# Side-chain replacements in a nanobody against a Paraburkholderia RNA-binding protein

The starting design was a 126-residue nanobody modelled against the strands and adjoining loops of an RNA-binding protein from Paraburkholderia. Nothing here was measured; all structures and effects on binding were predicted.

Target sequence: MMHMLLSNIEPGTTGDEIRDLIVKYGFPEFDEIAFLEGDGSQPAVSLIFNSIDGAALSSLQSRLHHLYWKNRRITAVVGRERFI

Starting nanobody: QVQLVESGGGLVQAGGSLRLSCAASGRTSSVKVVGWFRQAPGKEREIVGAILWSFDVPYYADSVRGRVTISRDYAQNTVYLQMNSLKPEDTAVYYCAAAVRLSEDIFTDPSKYNYWGQGTQVTVSS

The two are predicted to dock like this:
């Protein structure tokens, strides 16, 4: 199970749009999704992938990091598991 | 099998501050979101804010934005809710909750949370 956070997503972006984006860039379909709107200035989306390892996700993550999409430069960060 | 224990509730004057703690134990590695909810008498339980466990990225409800801060102590499996500029309308029982799956409405829908603490009373006097 791997966790990725995409930030600076255009407000109002749907889960289907996120799915289409990541699949276009070679990701598997996400297994879980949550939207974080915050104060509206830099909305984010959090994704769970159950069938990909950390090395594969890190390689794919670089394809999205700083990508210009929907008039915004998005960022992608891979989450860290707790160790206890 | 995640246990959540809230602490830090009490009586405070309007304009004051209070810090709530939520200590998590058990199978905490499955937790993806920790949320703070509150319920005033005669009202529905509502989100105050939440944090993704794997990231330091909080969400805040509009009614409290700018007055609360959610943080975590990664080593102690503890989440904090710092509340400032408290108002009488903040009077409620505050609950800590944990979710083991993400969902699109995880930051608003209490039914998406799997584990709940007992609640801690916060009373703000005028």
């Amino acid at each position: 199970m791997m966790h990725m956070l995409l930030s600076n997503i255009e407000p109002g972006t749907t889960g289907d749009e996120i799915r289409d984006l990541i699949v276009k860039y070679g990701f598997p379909e996400f297994d879980e999704i949550a939207f974080l709107e915050g104060d509206g200035s830099q909305p984010a989306v959090s994704l769970i992938f159950n069938s990909i390892d950390g090395a594969a996700l890190s390689s794919l993550q670089s394809r999205l990091h700083h990508l210009y999409w929907k008039n915004r430069r998005i960022t992608a960060v891979v989450g860290r598991e707790r160790f206890i | 099998q995640v246990q959540l224990v809230e602490s830090g509730g009490g009586l405070v004057q309007a304009g004051g501050s209070l810090r709530l703690s939520c200590a998590a134990s058990g199978r905490t590695s499955s937790v993806k979101v920790v949320g703070w909810f509150r319920q005033a008498p005669g009202k529905e339980r509502e989100i105050v804010g939440a944090i993704l466990w794997s990231f330091d990225v909080p969400y805040y409800a509009d009614s409290v934005r700018g007055r609360v801060t959610i943080s975590r102590d990664y080593a102690q499996n503890t989440v904090y809710l710092q509340m400032n500029s408290l108002k009488p309308e903040d009077t409620a029982v505050y609950y800590c909750a944990a979710a083991v799956r993400l969902s699109e409405d995880i930051f608003t829908d209490p039914s998406k949370y799997n584990y709940w603490g007992q609640g801690t009373q916060v009373t703000v006097s005028s």

Numbering runs sequentially along each chain, without an antibody scheme. The binder's CDR3 lay along target residues E32 to L36, held partly by backbone hydrogen bonds. In CDR2, F55 rested on target H3 to L5 and V77 to G79, while K32 of CDR1 formed a salt bridge with target E32. Each round modified the best design so far, called the parent.

## CDR2 and the central strands

In round 1, replacing W with L at position 53 was expected to raise affinity. The tryptophan had leaned on target R82, whereas leucine met the terminal I84, as did binder A24, V31 and V34. The smaller side chain probably left a hydrophobic pocket for the target's tail. L53 was carried forward.

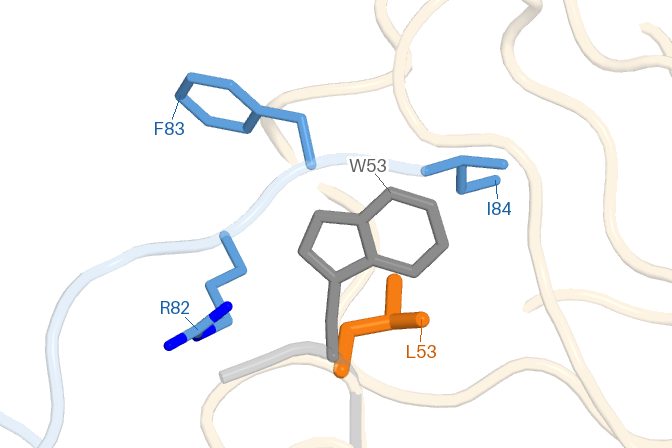
W to L at position 53, with the old side chain gray, the new one orange, and target R82, F83 and I84 blue. Dashes in these pictures mark polar contacts in a single prediction; the discussion ignores those that don't recur across predictions.

The round 2 mutant, S to E at position 54 with S to L at position 103, showed greatly diminished predicted binding. Glutamate reached the backbone of target R80 to R82 but gave up serine's hydrogen bond to target H3. Leucine lost the backbone pairing with target I33. Either replacement could have been responsible.

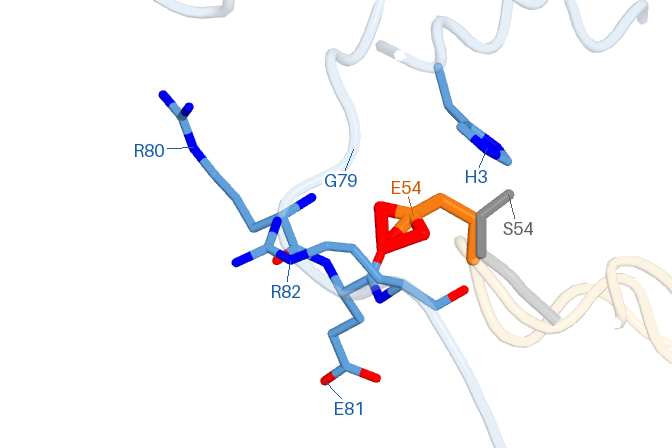
S to E at position 54, beside target H3 and G79 to R82.

After K to Y at position 32 and L to H at position 102, round 3 showed a large loss in predicted affinity. Tyrosine could not retain the salt bridge to target E32. Histidine hydrogen-bonded to target S46 but lost the backbone bond to E32, and its polar ring may have suited the target's nonpolar A34 and I48 poorly.

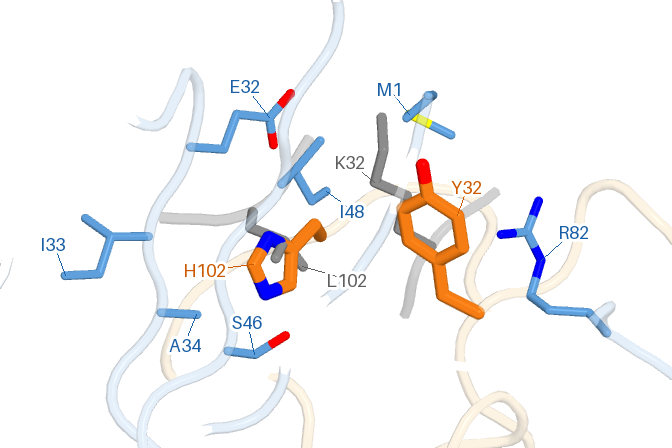
K to Y at position 32 and L to H at position 102, with target M1, E32, S46 and I48.

Introduced alone in round 4, S to A at position 54 did not appreciably alter modelled binding, and the parent was retained. Alanine still touched target H3, without hydrogen-bonding to it. That bond appeared dispensable in this parent, as did the salt bridge from binder K32, which also disappeared.

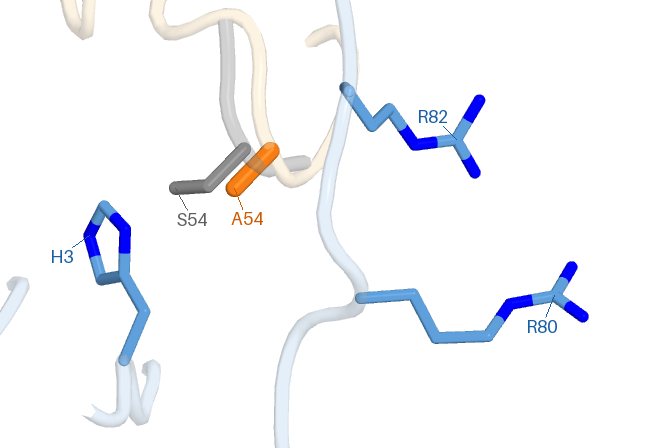
S to A at position 54, near target H3, R80 and R82.

## The rim and the strand beside CDR3

In round 5, predicted affinity for the variant with S to F at position 29 and V to I at position 57 stayed about the same. Phenylalanine met target F83, as serine had, and isoleucine drew closer to target L5. The extra nonpolar bulk brought no evident benefit and was not kept.

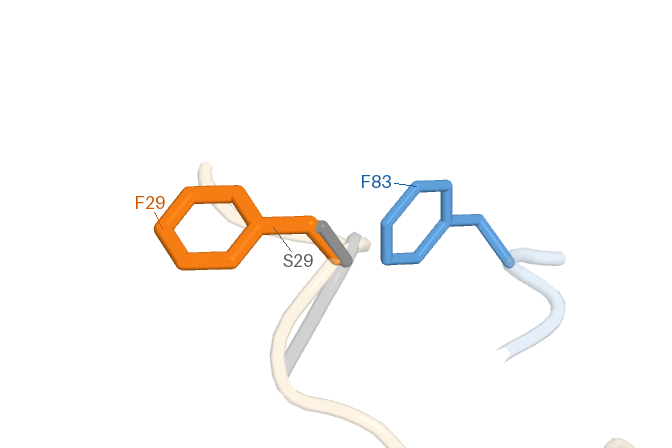
S to F at position 29, beside target F83.

With S to A at position 54 and F to W at position 107, computed affinity in round 6 stayed roughly where it was. Alanine lost the hydrogen bonds to target H3 and R82. Tryptophan remained on target L36 and traded packing against F35 for a hydrogen bond to its backbone. The parent was unchanged.

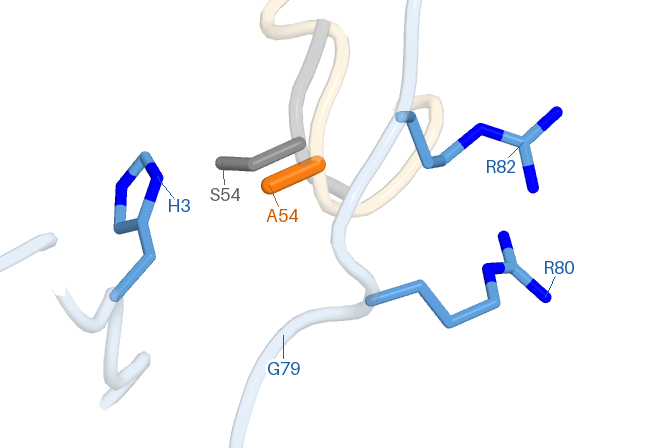
S to A at position 54, with target H3, G79, R80 and R82.

In round 7, L to Y at position 52 with S to P at position 103 was expected to lower affinity sharply. No reliable binding arrangement emerged, so new contacts could not be assigned. Proline lacks an amide hydrogen and may have disrupted pairing with target I33, or tyrosine may have crowded target L36.

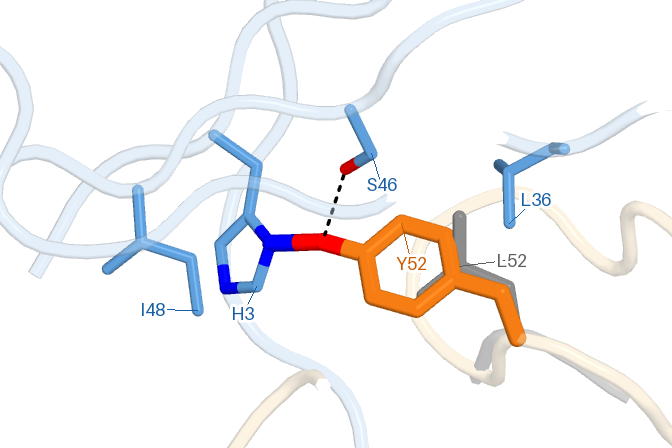
L to Y at position 52, with target H3, L36, S46 and I48.

The round 8 mutant, L to I at position 102, had diminished predicted binding. Isoleucine touched the same target residues, including A34 and I48, and the bonds that shifted at binder K32 and S54 offered no clear explanation. Branching nearer the backbone may have fitted this site less well.

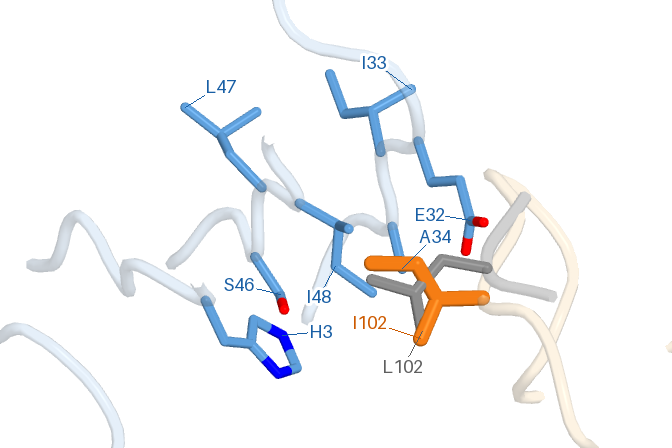
L to I at position 102, among target E32 to A34 and S46 to I48.

After S to D at position 29, round 9 showed near parity with the parent in predicted affinity, and the replacement was not adopted. Aspartate contacted target F83 just as serine and phenylalanine had, suggesting a position indifferent to size and charge.

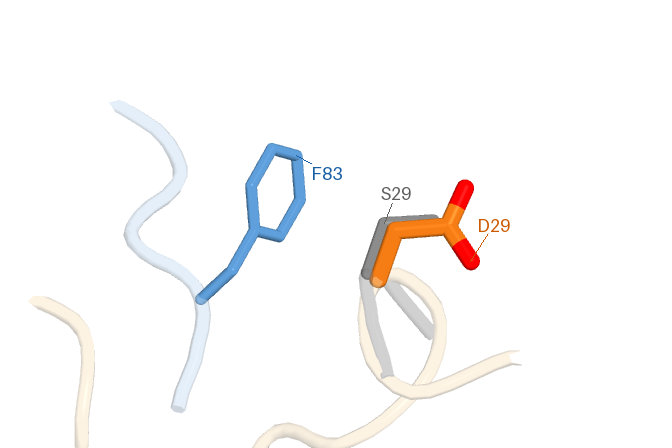
S to D at position 29, next to target F83.

Swapped into the parent in round 10, S to Y at position 103 and I to Y at position 106 severely impaired modelled binding. The complex could not be placed with confidence. Two large rings may have been too much for the space beside target I33 and A34.

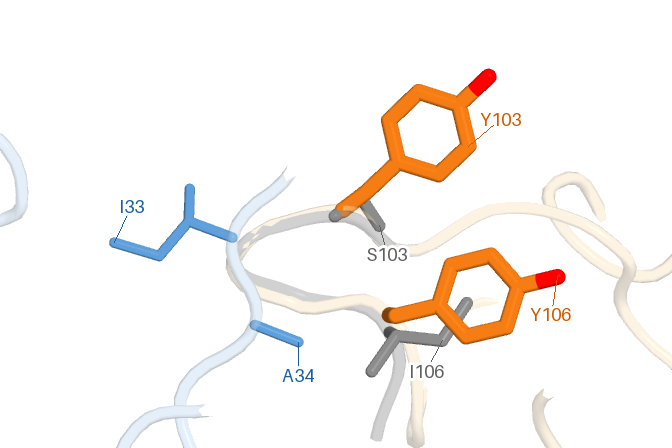
S to Y at position 103 and I to Y at position 106, with target I33 and A34.

In round 11, predicted affinity for the variant with R to K at position 101 and E to R at position 104 went down. Lysine stayed against target E32 without the salt bridge. The new arginine kept contact with target F35 but lost the backbone pairing with I33, which suggested a loosening of CDR3.

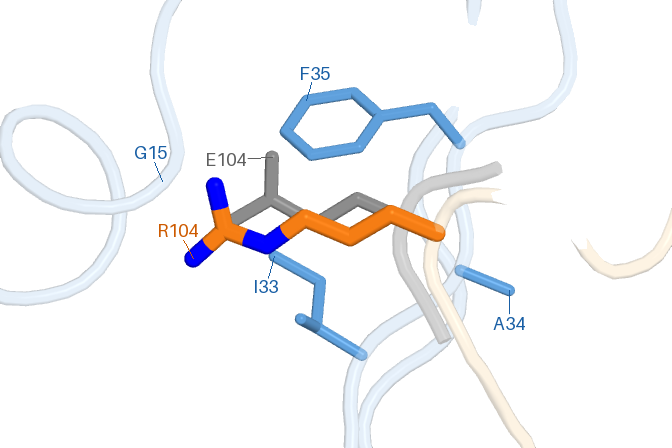
E to R at position 104, near target G15 and I33 to F35.

With I to L at position 106 and F to W at position 107, predicted affinity rose in round 12. Leucine settled against target A34, which isoleucine had only grazed, and tryptophan extended to target E37 and G38. CDR2 also gained contacts with target L5, A44 and R80. Closer packing plausibly helped, although neither replacement was tested alone. Both entered the parent.

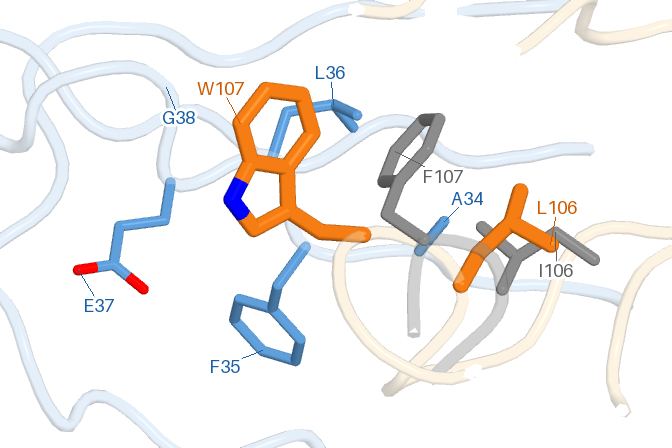
I to L at position 106 and F to W at position 107, along target A34 to G38.

## The surface beneath CDR2

In round 13, T to Y at position 28 with L to I at position 52 was expected to lower affinity greatly. Tyrosine lay against target F83, but isoleucine lost leucine's contact with target L5, and binder S54 lost its bonds to the backbone of target R80. CDR2 may have shifted unfavorably.

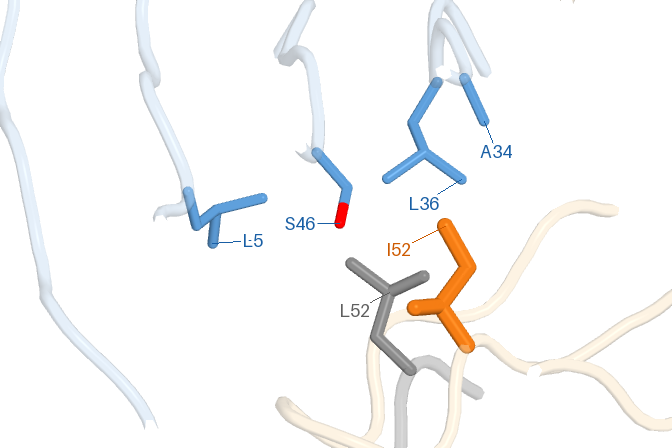
L to I at position 52, with target L5, A34, L36 and S46.

The round 14 mutant, S to A at position 54 in the current parent, showed greatly diminished predicted binding. Here serine had bonded to target H3 and the backbone of R80, and alanine did neither. Binder Y60 also lost its backbone pairing with target D39. The contrast with round 4 suggested that the cost of alanine depended on how the loop was seated.

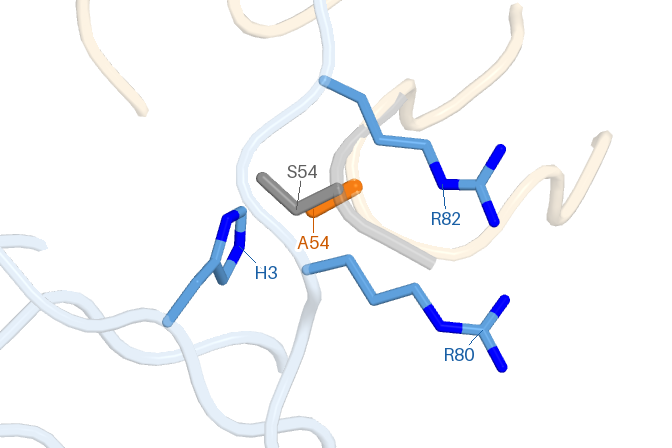
S to A at position 54, beside target H3, R80 and R82.

After L to P at position 52 and S to A at position 54, round 15 showed a gain in predicted affinity, and both were carried forward. Proline touched target L36 but not L5, and alanine now held the backbone pairing with target R80. Since alanine alone had been harmful in this parent, proline made the difference, perhaps by fixing the loop in a shape suited to that pairing.

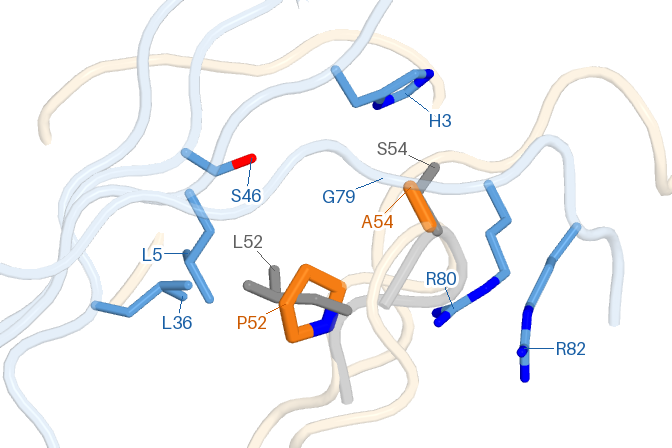
L to P at position 52 and S to A at position 54, with target H3, L5, L36 and R80.

Placed in the parent in round 16, T to V at position 28 and Y to W at position 59 strongly impaired computed binding. Valine, like threonine, hardly reached the target. Tryptophan lost tyrosine's contact with target A44, and binder E104 lost its backbone pairing with target F35, possibly because the larger ring displaced the binder.

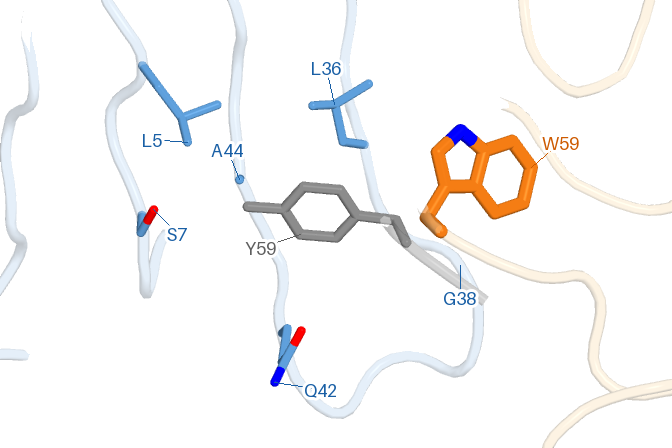
Y to W at position 59, near target L36, G38 and A44.

In round 17, predicted affinity for the variant with L to V at position 53 and F to W at position 55 went down steeply. Valine touched more of the target's tail, and tryptophan added a hydrogen bond to target S46. However, binder A54 lost its pairing with target R80, and binder D56 its salt bridge with target R82. These losses may have outweighed the additions.

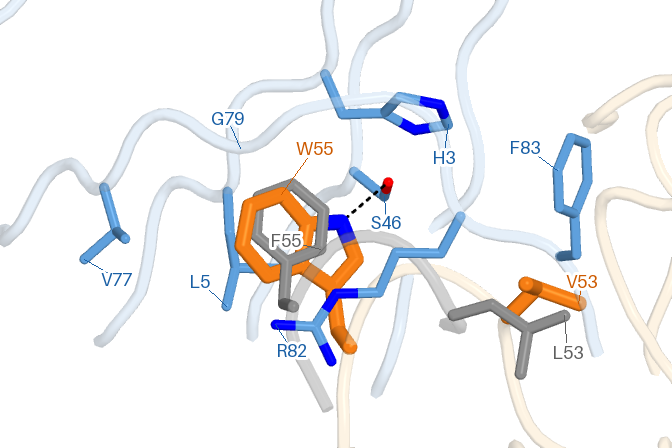
L to V at position 53 and F to W at position 55, with target H3, L5, S46 and R82.

## The whole interface

The best design came from round 15 and was predicted to bind far better than the start, with a confidently modelled interface. It carried P52, L53, A54, L106 and W107.

Final nanobody: QVQLVESGGGLVQAGGSLRLSCAASGRTSSVKVVGWFRQAPGKEREIVGAIPLAFDVPYYADSVRGRVTISRDYAQNTVYLQMNSLKPEDTAVYYCAAAVRLSEDLWTDPSKYNYWGQGTQVTVSS

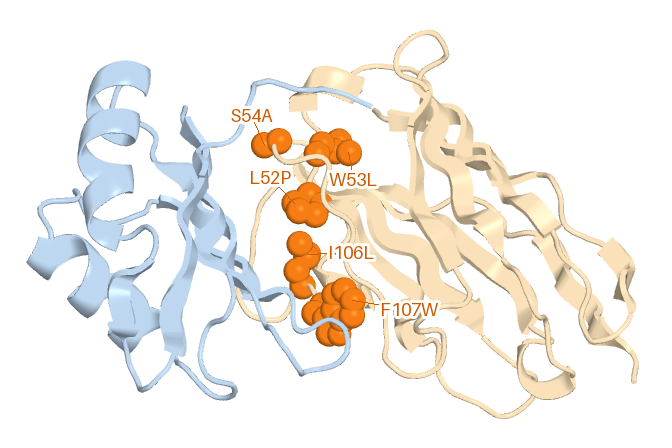
The final complex, with the target pale blue, the binder pale orange and side chains that differ from the start as orange spheres.

Along target E32 to G38, the predictions favored backbone hydrogen bonds from binder positions 102 to 104, with leucine preferred to isoleucine at 102. Leucine at 106 and tryptophan at 107, taken together, extended the packing. In CDR2 they favored leucine at 53 against target I84, phenylalanine at 55 on the strands and tyrosine at 59 near target A44. Position 54 did best with a small residue pairing with target R80, which for alanine required proline at 52. Binder position 29 tolerated varied side chains.

The predictions argued against bulk or proline at binder position 103, histidine at 102, arginine at 104, glutamate at 54, tyrosine or isoleucine at 52, and tryptophan at 55 or 59, although each was tried only alongside another replacement. Overall, they favored preserving backbone pairing with the target over adding side-chain contacts at its expense.